Fitting a nanobody to a YegP family protein

The surface this nanobody covers, on a YegP family protein from Ottowia, centres on the side of a helix, where a phenylalanine and other nonpolar side chains lie beside a glutamate and a threonine. All structures here are modelled, so every effect on binding is a prediction rather than a measurement.

Target sequence: MSPAFKIYQDPQGSWHWQLQAGDGQVMATCGQGFTSRDACMEGVAFVRTVAPLAETQDDEFPTANEGQAGVFIDRSLP

Starting binder: QVQLQESGGGLVQAGGSLRLSCAASGSTDNILLMGWYRQAPGKQREFVAISGRTTTDYAGSVKGRFTISRDNAKNTVYLQMNSLEPEDTAVYYCNVQTVEGDYWGQGTQVTVSA

Numbering is sequential along each chain. At the start, the binder's CDR1 lays L32 and L33 along the target helix between M41 and F46. In CDR2, I50, T55 and D57 gather around target F46, while the backbone of R53 hydrogen-bonds to target E42. Framework F47 rests on target T49 and L53. In CDR3, Q97 hydrogen-bonds to target T49 and V99 touches target M41. Each step makes replacements in the running best, initially this binder.

1. What happens with I to P at position 50 and R to F at position 53? The variant is predicted to bind worse and is set aside. I50 had rested against target F46 and T49, and the R53 backbone had bonded to target E42. No reliable placement emerges for the variant. Proline may distort the start of CDR2, but its effect cannot be separated from the phenylalanine's.

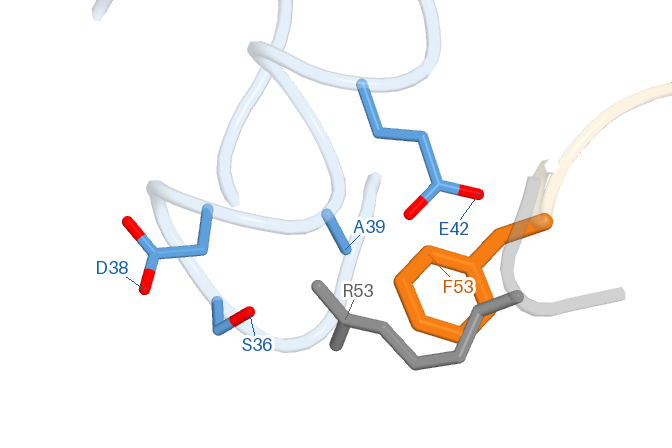
R to F at position 53, overlaid on the earlier pose, with the old side chain gray, the new one orange, and target D38, A39 and E42 blue. Only one of the repeated predictions is pictured each time, with dashes for its possible hydrogen bonds; a bond that most other predictions lack is treated as absent in the text.

2. How about N to D at position 30, L to N at position 33 and T to W at position 55? Predicted binding is about the same, so the starting binder stays. N30 had no lasting partner, L33 lay against target E42, A45 and F46, and T55 touched that same F46. The new arrangement is too uncertain to explain why such different side chains change so little.

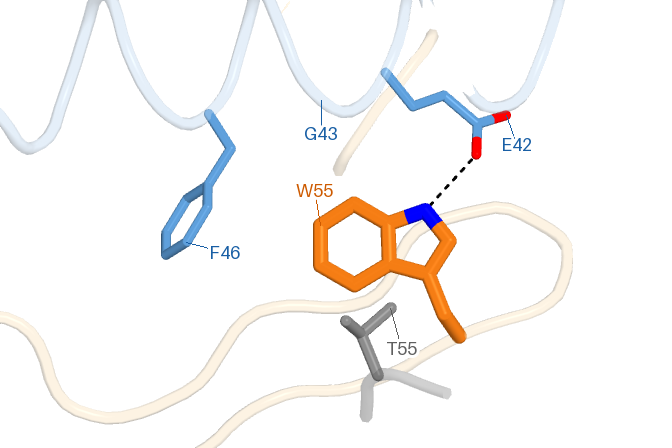
T to W at position 55, with target E42, G43 and F46.

3. Suppose L to N at position 33 comes with R to S at position 53 and T to R at position 55? This combination outperforms in silico and becomes the running best. N33 keeps leucine's contact with target F46 and adds a hydrogen bond to the backbone of target E42. S53 retains the backbone bond to E42 and adds another through its hydroxyl. R55 leans on target F46 as threonine did. The binder shifts, and its L32 leaves target A45. Short polar groups plausibly suit the glutamate's surroundings, though no single replacement can claim the gain.

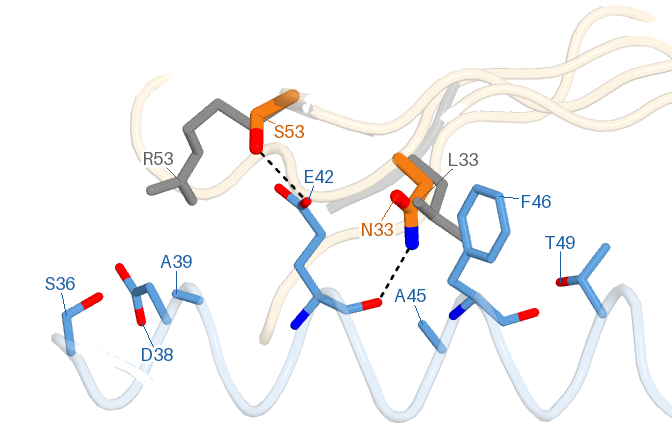
L to N at position 33 and R to S at position 53, with target E42, A45 and F46.

4. What do D to L at position 57 and V to L at position 99 bring? They are predicted to diminish binding greatly, and neither is kept. D57 had sat against target F46 and V50, and V99 had touched target M41. Leucine seems a natural match for such nonpolar neighbours, yet the model finds no dependable fit. Crowding at either site is one possible reason.

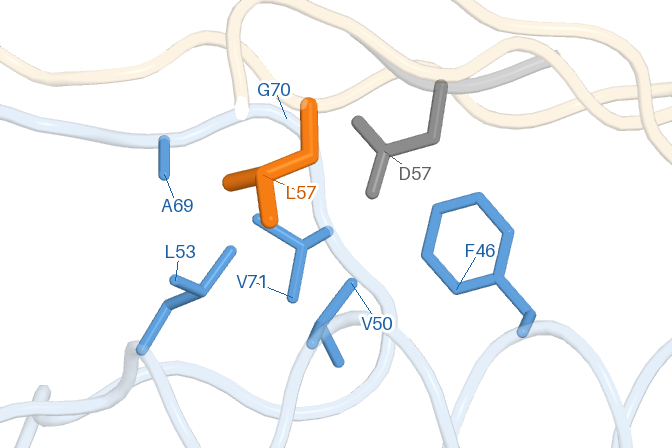
D to L at position 57, with target F46, V50, L53 and V71.

5. And S to K at position 53 with Q to M at position 97? By the model, this variant is far less likely to bind, and it is dropped. S53 had hydrogen-bonded to target E42, and Q97 to target T49. The new contacts are unresolved, but lysine lacks serine's short hydroxyl and methionine lacks glutamine's amide, so both side-chain bonds may be lost. A positive charge that could attract E42 does not rescue the pair.

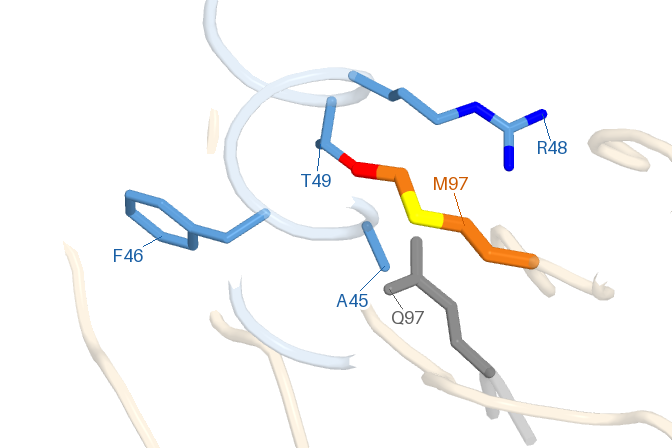
Q to M at position 97, with target A45, F46, R48 and T49.

6. What does D to A at position 57 do alone? It is predicted to boost binding greatly, giving a new running best. Aspartate had lain against target F46 and V50, whereas alanine meets target F46 and I73. The binder shifts and engages a target strand: binder F47 reaches target V71, and binder T56 forms a backbone-to-backbone hydrogen bond with target D74. The gain comes even though binder R55 now approaches the similarly charged target R75. A small nonpolar side chain probably avoids the cost of burying a carboxylate and leaves room for the strand, room that the leucine of step 4 may have denied.

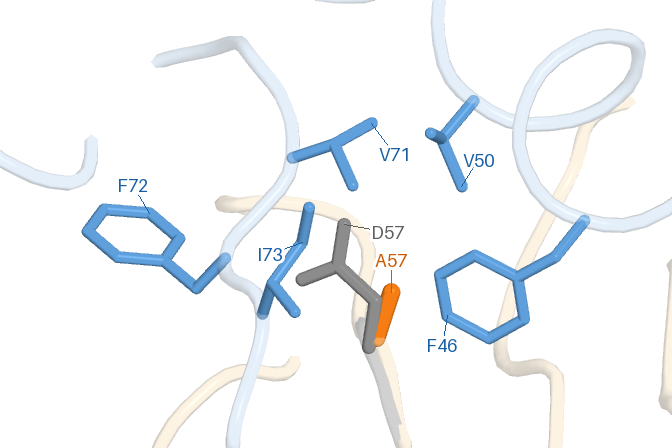
D to A at position 57, with the old binder overlaid on the new pose, beside target F46, V50, V71 and I73.

7. Where do N to R at position 33, G to N at position 52 and S to T at position 53 lead? The design is predicted to bind much worse and is discarded. N33 and S53 had both hydrogen-bonded to target E42, while G52 only grazed target E42, F46 and L77. Every replacement adds bulk, which suggests crowding against the helix, although no trustworthy structure is available to show it.

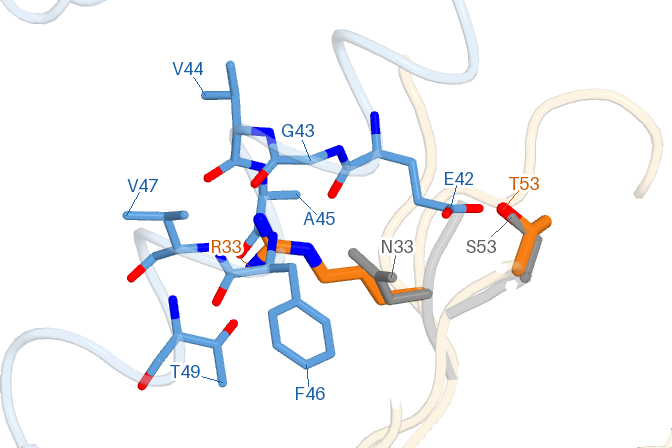
N to R at position 33 and S to T at position 53, overlaid on the earlier pose, with target E42, A45 and F46.

8. What follows from N to G at position 30 and T to V at position 56? The pair is predicted to be helpful, and both enter the running best. Position 30 has no stable target contact before or after. V56 keeps the backbone pairing with target D74. It gives up threonine's additional bond to that backbone and its contact with target L77, and settles against target D74 and S76. Valine's preference for extended strands may steady the pairing, or glycine may relax CDR1; this step cannot distinguish the two.

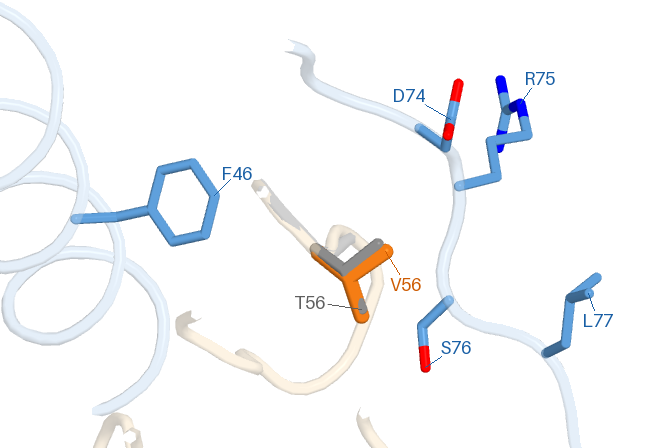
T to V at position 56, with target D74, R75, S76 and L77.

9. How does the binder take T to G at position 54, V to L at position 56 and Y to F at position 58? It underperforms in silico, so the running best stands. T54 had paired its backbone with target S76, whereas G54 merely brushes target R75. L56 and F58 keep their backbone bonds to target D74 and F72, respectively, but valine's snug fit against the target is gone, and binder R55 loses target I73. Removing two beta-branched residues may loosen this stretch of CDR2.

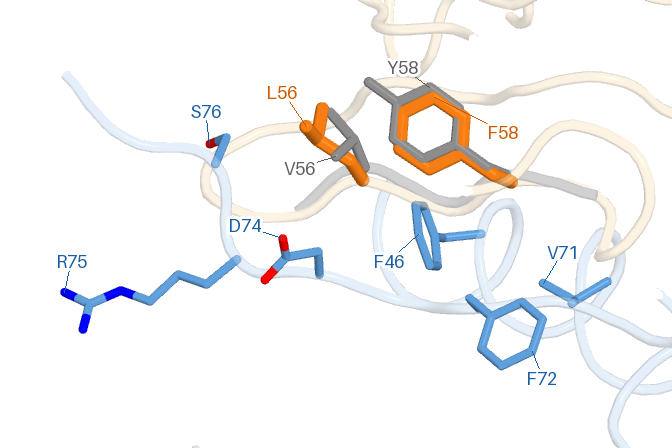
V to L at position 56 and Y to F at position 58, with target F72, D74 and S76.

10. What about G to R at position 52 by itself? This replacement is predicted to be very harmful and is rejected. Glycine had made only glancing contact with target E42, F46 and S76, and with arginine the binder finds no convincing position. The likely lesson is that a lightly touching glycine can mark a spot where the backbone passes too close to admit a large side chain.

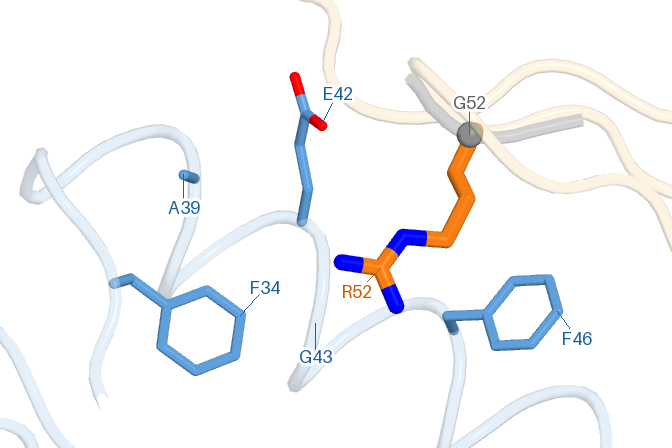
G to R at position 52, with target A39, E42, G43 and F46.

11. What comes of R to I at position 55 and Y to E at position 58? The model makes this variant less likely to bind, and it is left behind. I55 still touches target F46 but lacks arginine's reach to target I73. E58 preserves the backbone bond to target F72, yet brings a negative charge near target D74. Lost contact, repulsion or both could explain the decline, which a regained contact between binder V99 and target M41 does not offset.

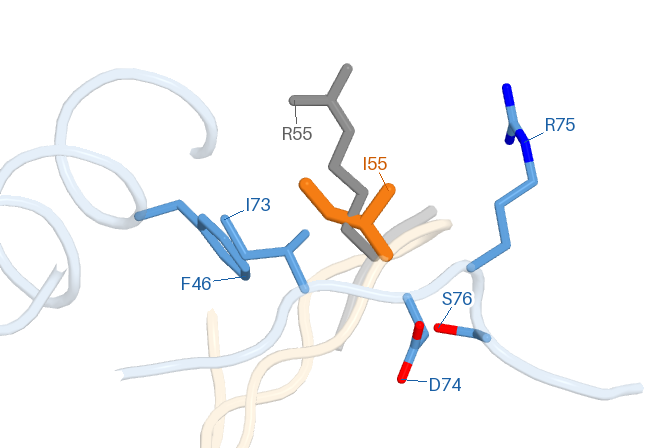
R to I at position 55, with target F46, I73, D74 and R75.

12. How do D to G at position 29, I to V at position 50 and G to R at position 52 fare together? They underperform by a wide margin in silico, and none is carried forward. D29 had no regular partner, I50 covered target F46 and T49, and G52 skimmed the helix. The variant cannot be placed with confidence. Given step 10, arginine could account for the loss alone, so little is learned about the other two.

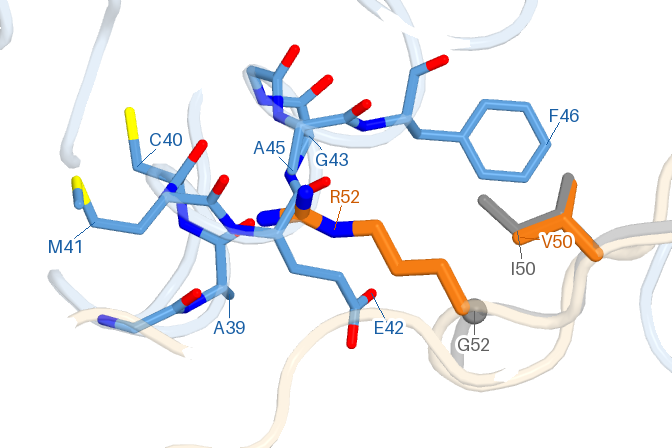
G to R at position 52 and I to V at position 50, overlaid on the earlier pose, with target E42, G43, A45 and F46.

13. Does R to Q at position 55 matter? It is predicted to be harmless but no real help, so arginine stays. Glutamine keeps the contacts with target F46 and I73 and also touches target R75, while binder L32 loses target D38. A positive charge thus seems unnecessary at position 55; what both side chains offer is a flexible stem that can lie along nonpolar neighbours.

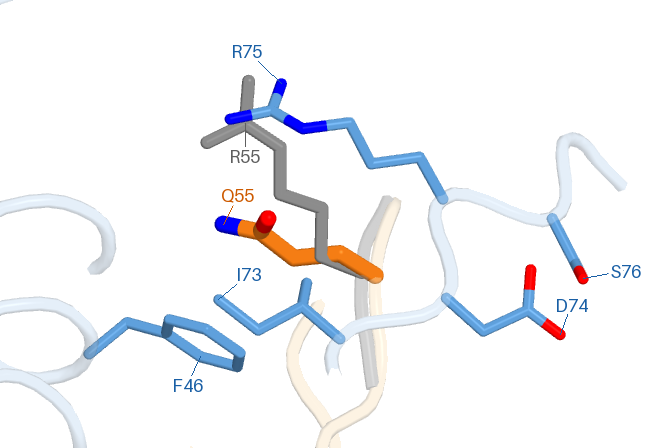
R to Q at position 55, with target F46, I73 and R75.

14. What is the effect of S to M at position 53? It is predicted to diminish binding, and serine remains. The backbone bond to target E42 survives, but methionine simply lies against the glutamate, where serine made a side-chain hydrogen bond. Since nothing else is replaced, this points to the hydroxyl as a useful partner for the carboxylate.

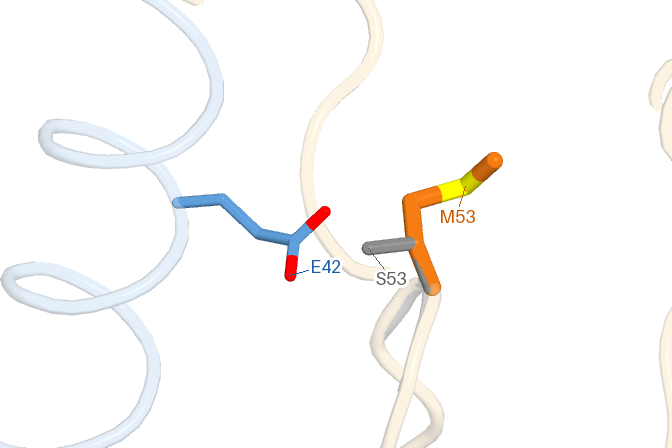
S to M at position 53, with target E42.

15. What if the replacements are L to Y at position 32, N to E at position 33 and T to H at position 54? The variant is predicted to bind far worse and is abandoned. L32 had nestled among target D38, M41 and E42, N33 had bonded to the backbone of target E42, and T54 had paired with target S76. No clear binding arrangement remains. Glutamate beside an acidic patch is a plausible culprit, but either new ring could also fit poorly.

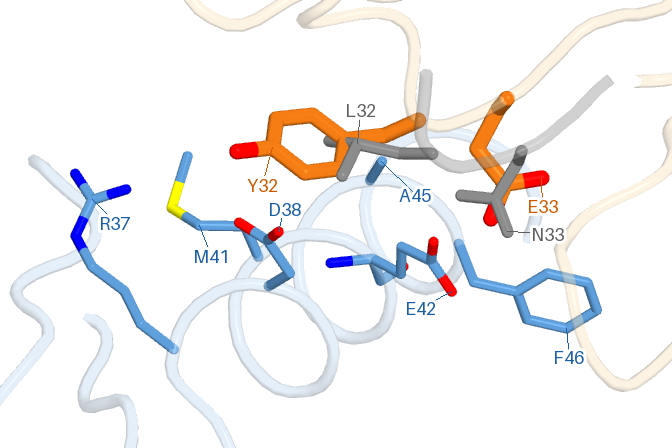
L to Y at position 32 and N to E at position 33, with target D38, M41, E42 and F46.

16. And S to E at position 53? This replacement is predicted to be harmful and is not adopted. The backbone still bonds to target E42, but serine's hydrogen-bond donor gives way to a negative charge close to that glutamate. The lost bond and the repulsion probably outweigh the contact that binder V99 gains with target M41.

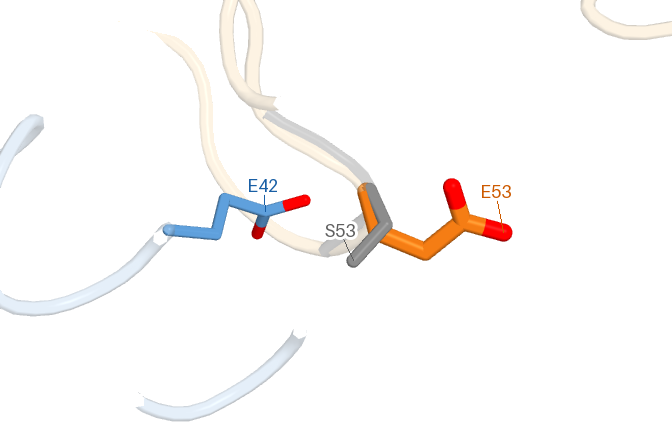
S to E at position 53, with target E42.

17. What changes with Y to H at position 58? By the model, the variant is about as likely to bind, and tyrosine is retained. Histidine makes the same backbone bond to target F72. Elsewhere, binder V99 gains target M41 while binder A57 loses target F46. Position 58 appears to work mainly through its backbone, which would explain why another ring serves equally well.

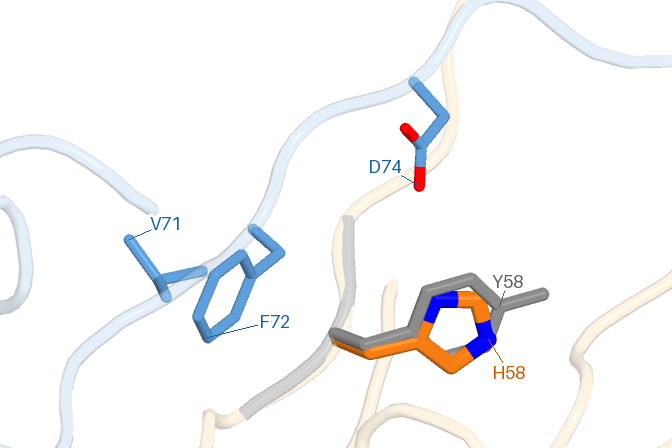
Y to H at position 58, with target V71, F72 and D74.

18. What results from G to Q at position 52, V to I at position 56 and Y to N at position 58? The combination is predicted to diminish binding sharply, leaving the running best unchanged. G52 had lightly touched the target, while V56 and Y58 paired with the backbones of target D74 and F72. The new contacts cannot be read reliably. Every variant with a side chain at position 52 fares much worse, so glutamine is the leading suspect, though it is not tested alone.

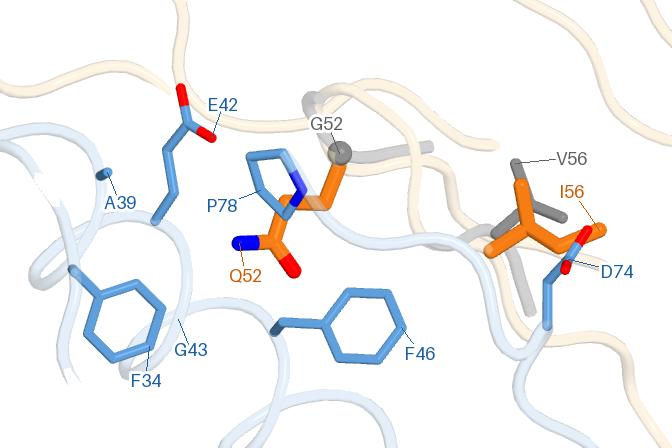
V to I at position 56 and G to Q at position 52, with target E42, G43, F46 and D74.

The best design overall is the one from step 8, carrying G30, N33, S53, R55, V56 and A57. It is predicted to bind far better than the start, with moderate confidence in the modelled interface.

Final binder: QVQLQESGGGLVQAGGSLRLSCAASGSTDGILNMGWYRQAPGKQREFVAISGSTRVAYAGSVKGRFTISRDNAKNTVYLQMNSLEPEDTAVYYCNVQTVEGDYWGQGTQVTVSA

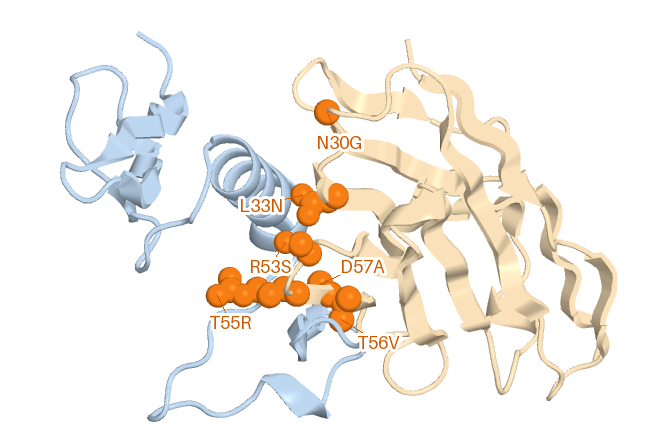
The whole final complex, with the target pale blue, the binder pale orange and the side chains that differ from the start as orange spheres.

So what does this target want from a binder? Along the helix, the predictions favor short, neutral hydrogen-bond donors around target E42, supplied by binder N33 and S53. They pair these with nonpolar cover: binder L32 on target M41, I50 on target F46 and T49, and F47 on target L53 and V71. Binder Q97 adds a hydrogen bond to target T49. None of those four is tested alone. The clearest single gain comes from a small nonpolar residue, alanine, at position 57, against target F46 and I73.

Along the target strand and its flanking loops, the predictions favor backbone pairing, with binder T54, V56, Y58 and G60 meeting target S76, D74, F72 and G70. Beta-branched residues seem to suit positions 54 and 56, arginine or glutamine serves at 55, and tyrosine or histidine at 58. They favor keeping glycine at 52 and avoiding methionine or glutamate at 53 and aspartate at 57. More tentatively, since the evidence comes from combined replacements, they also argue against acids at 33 and 58 and extra bulk at 57.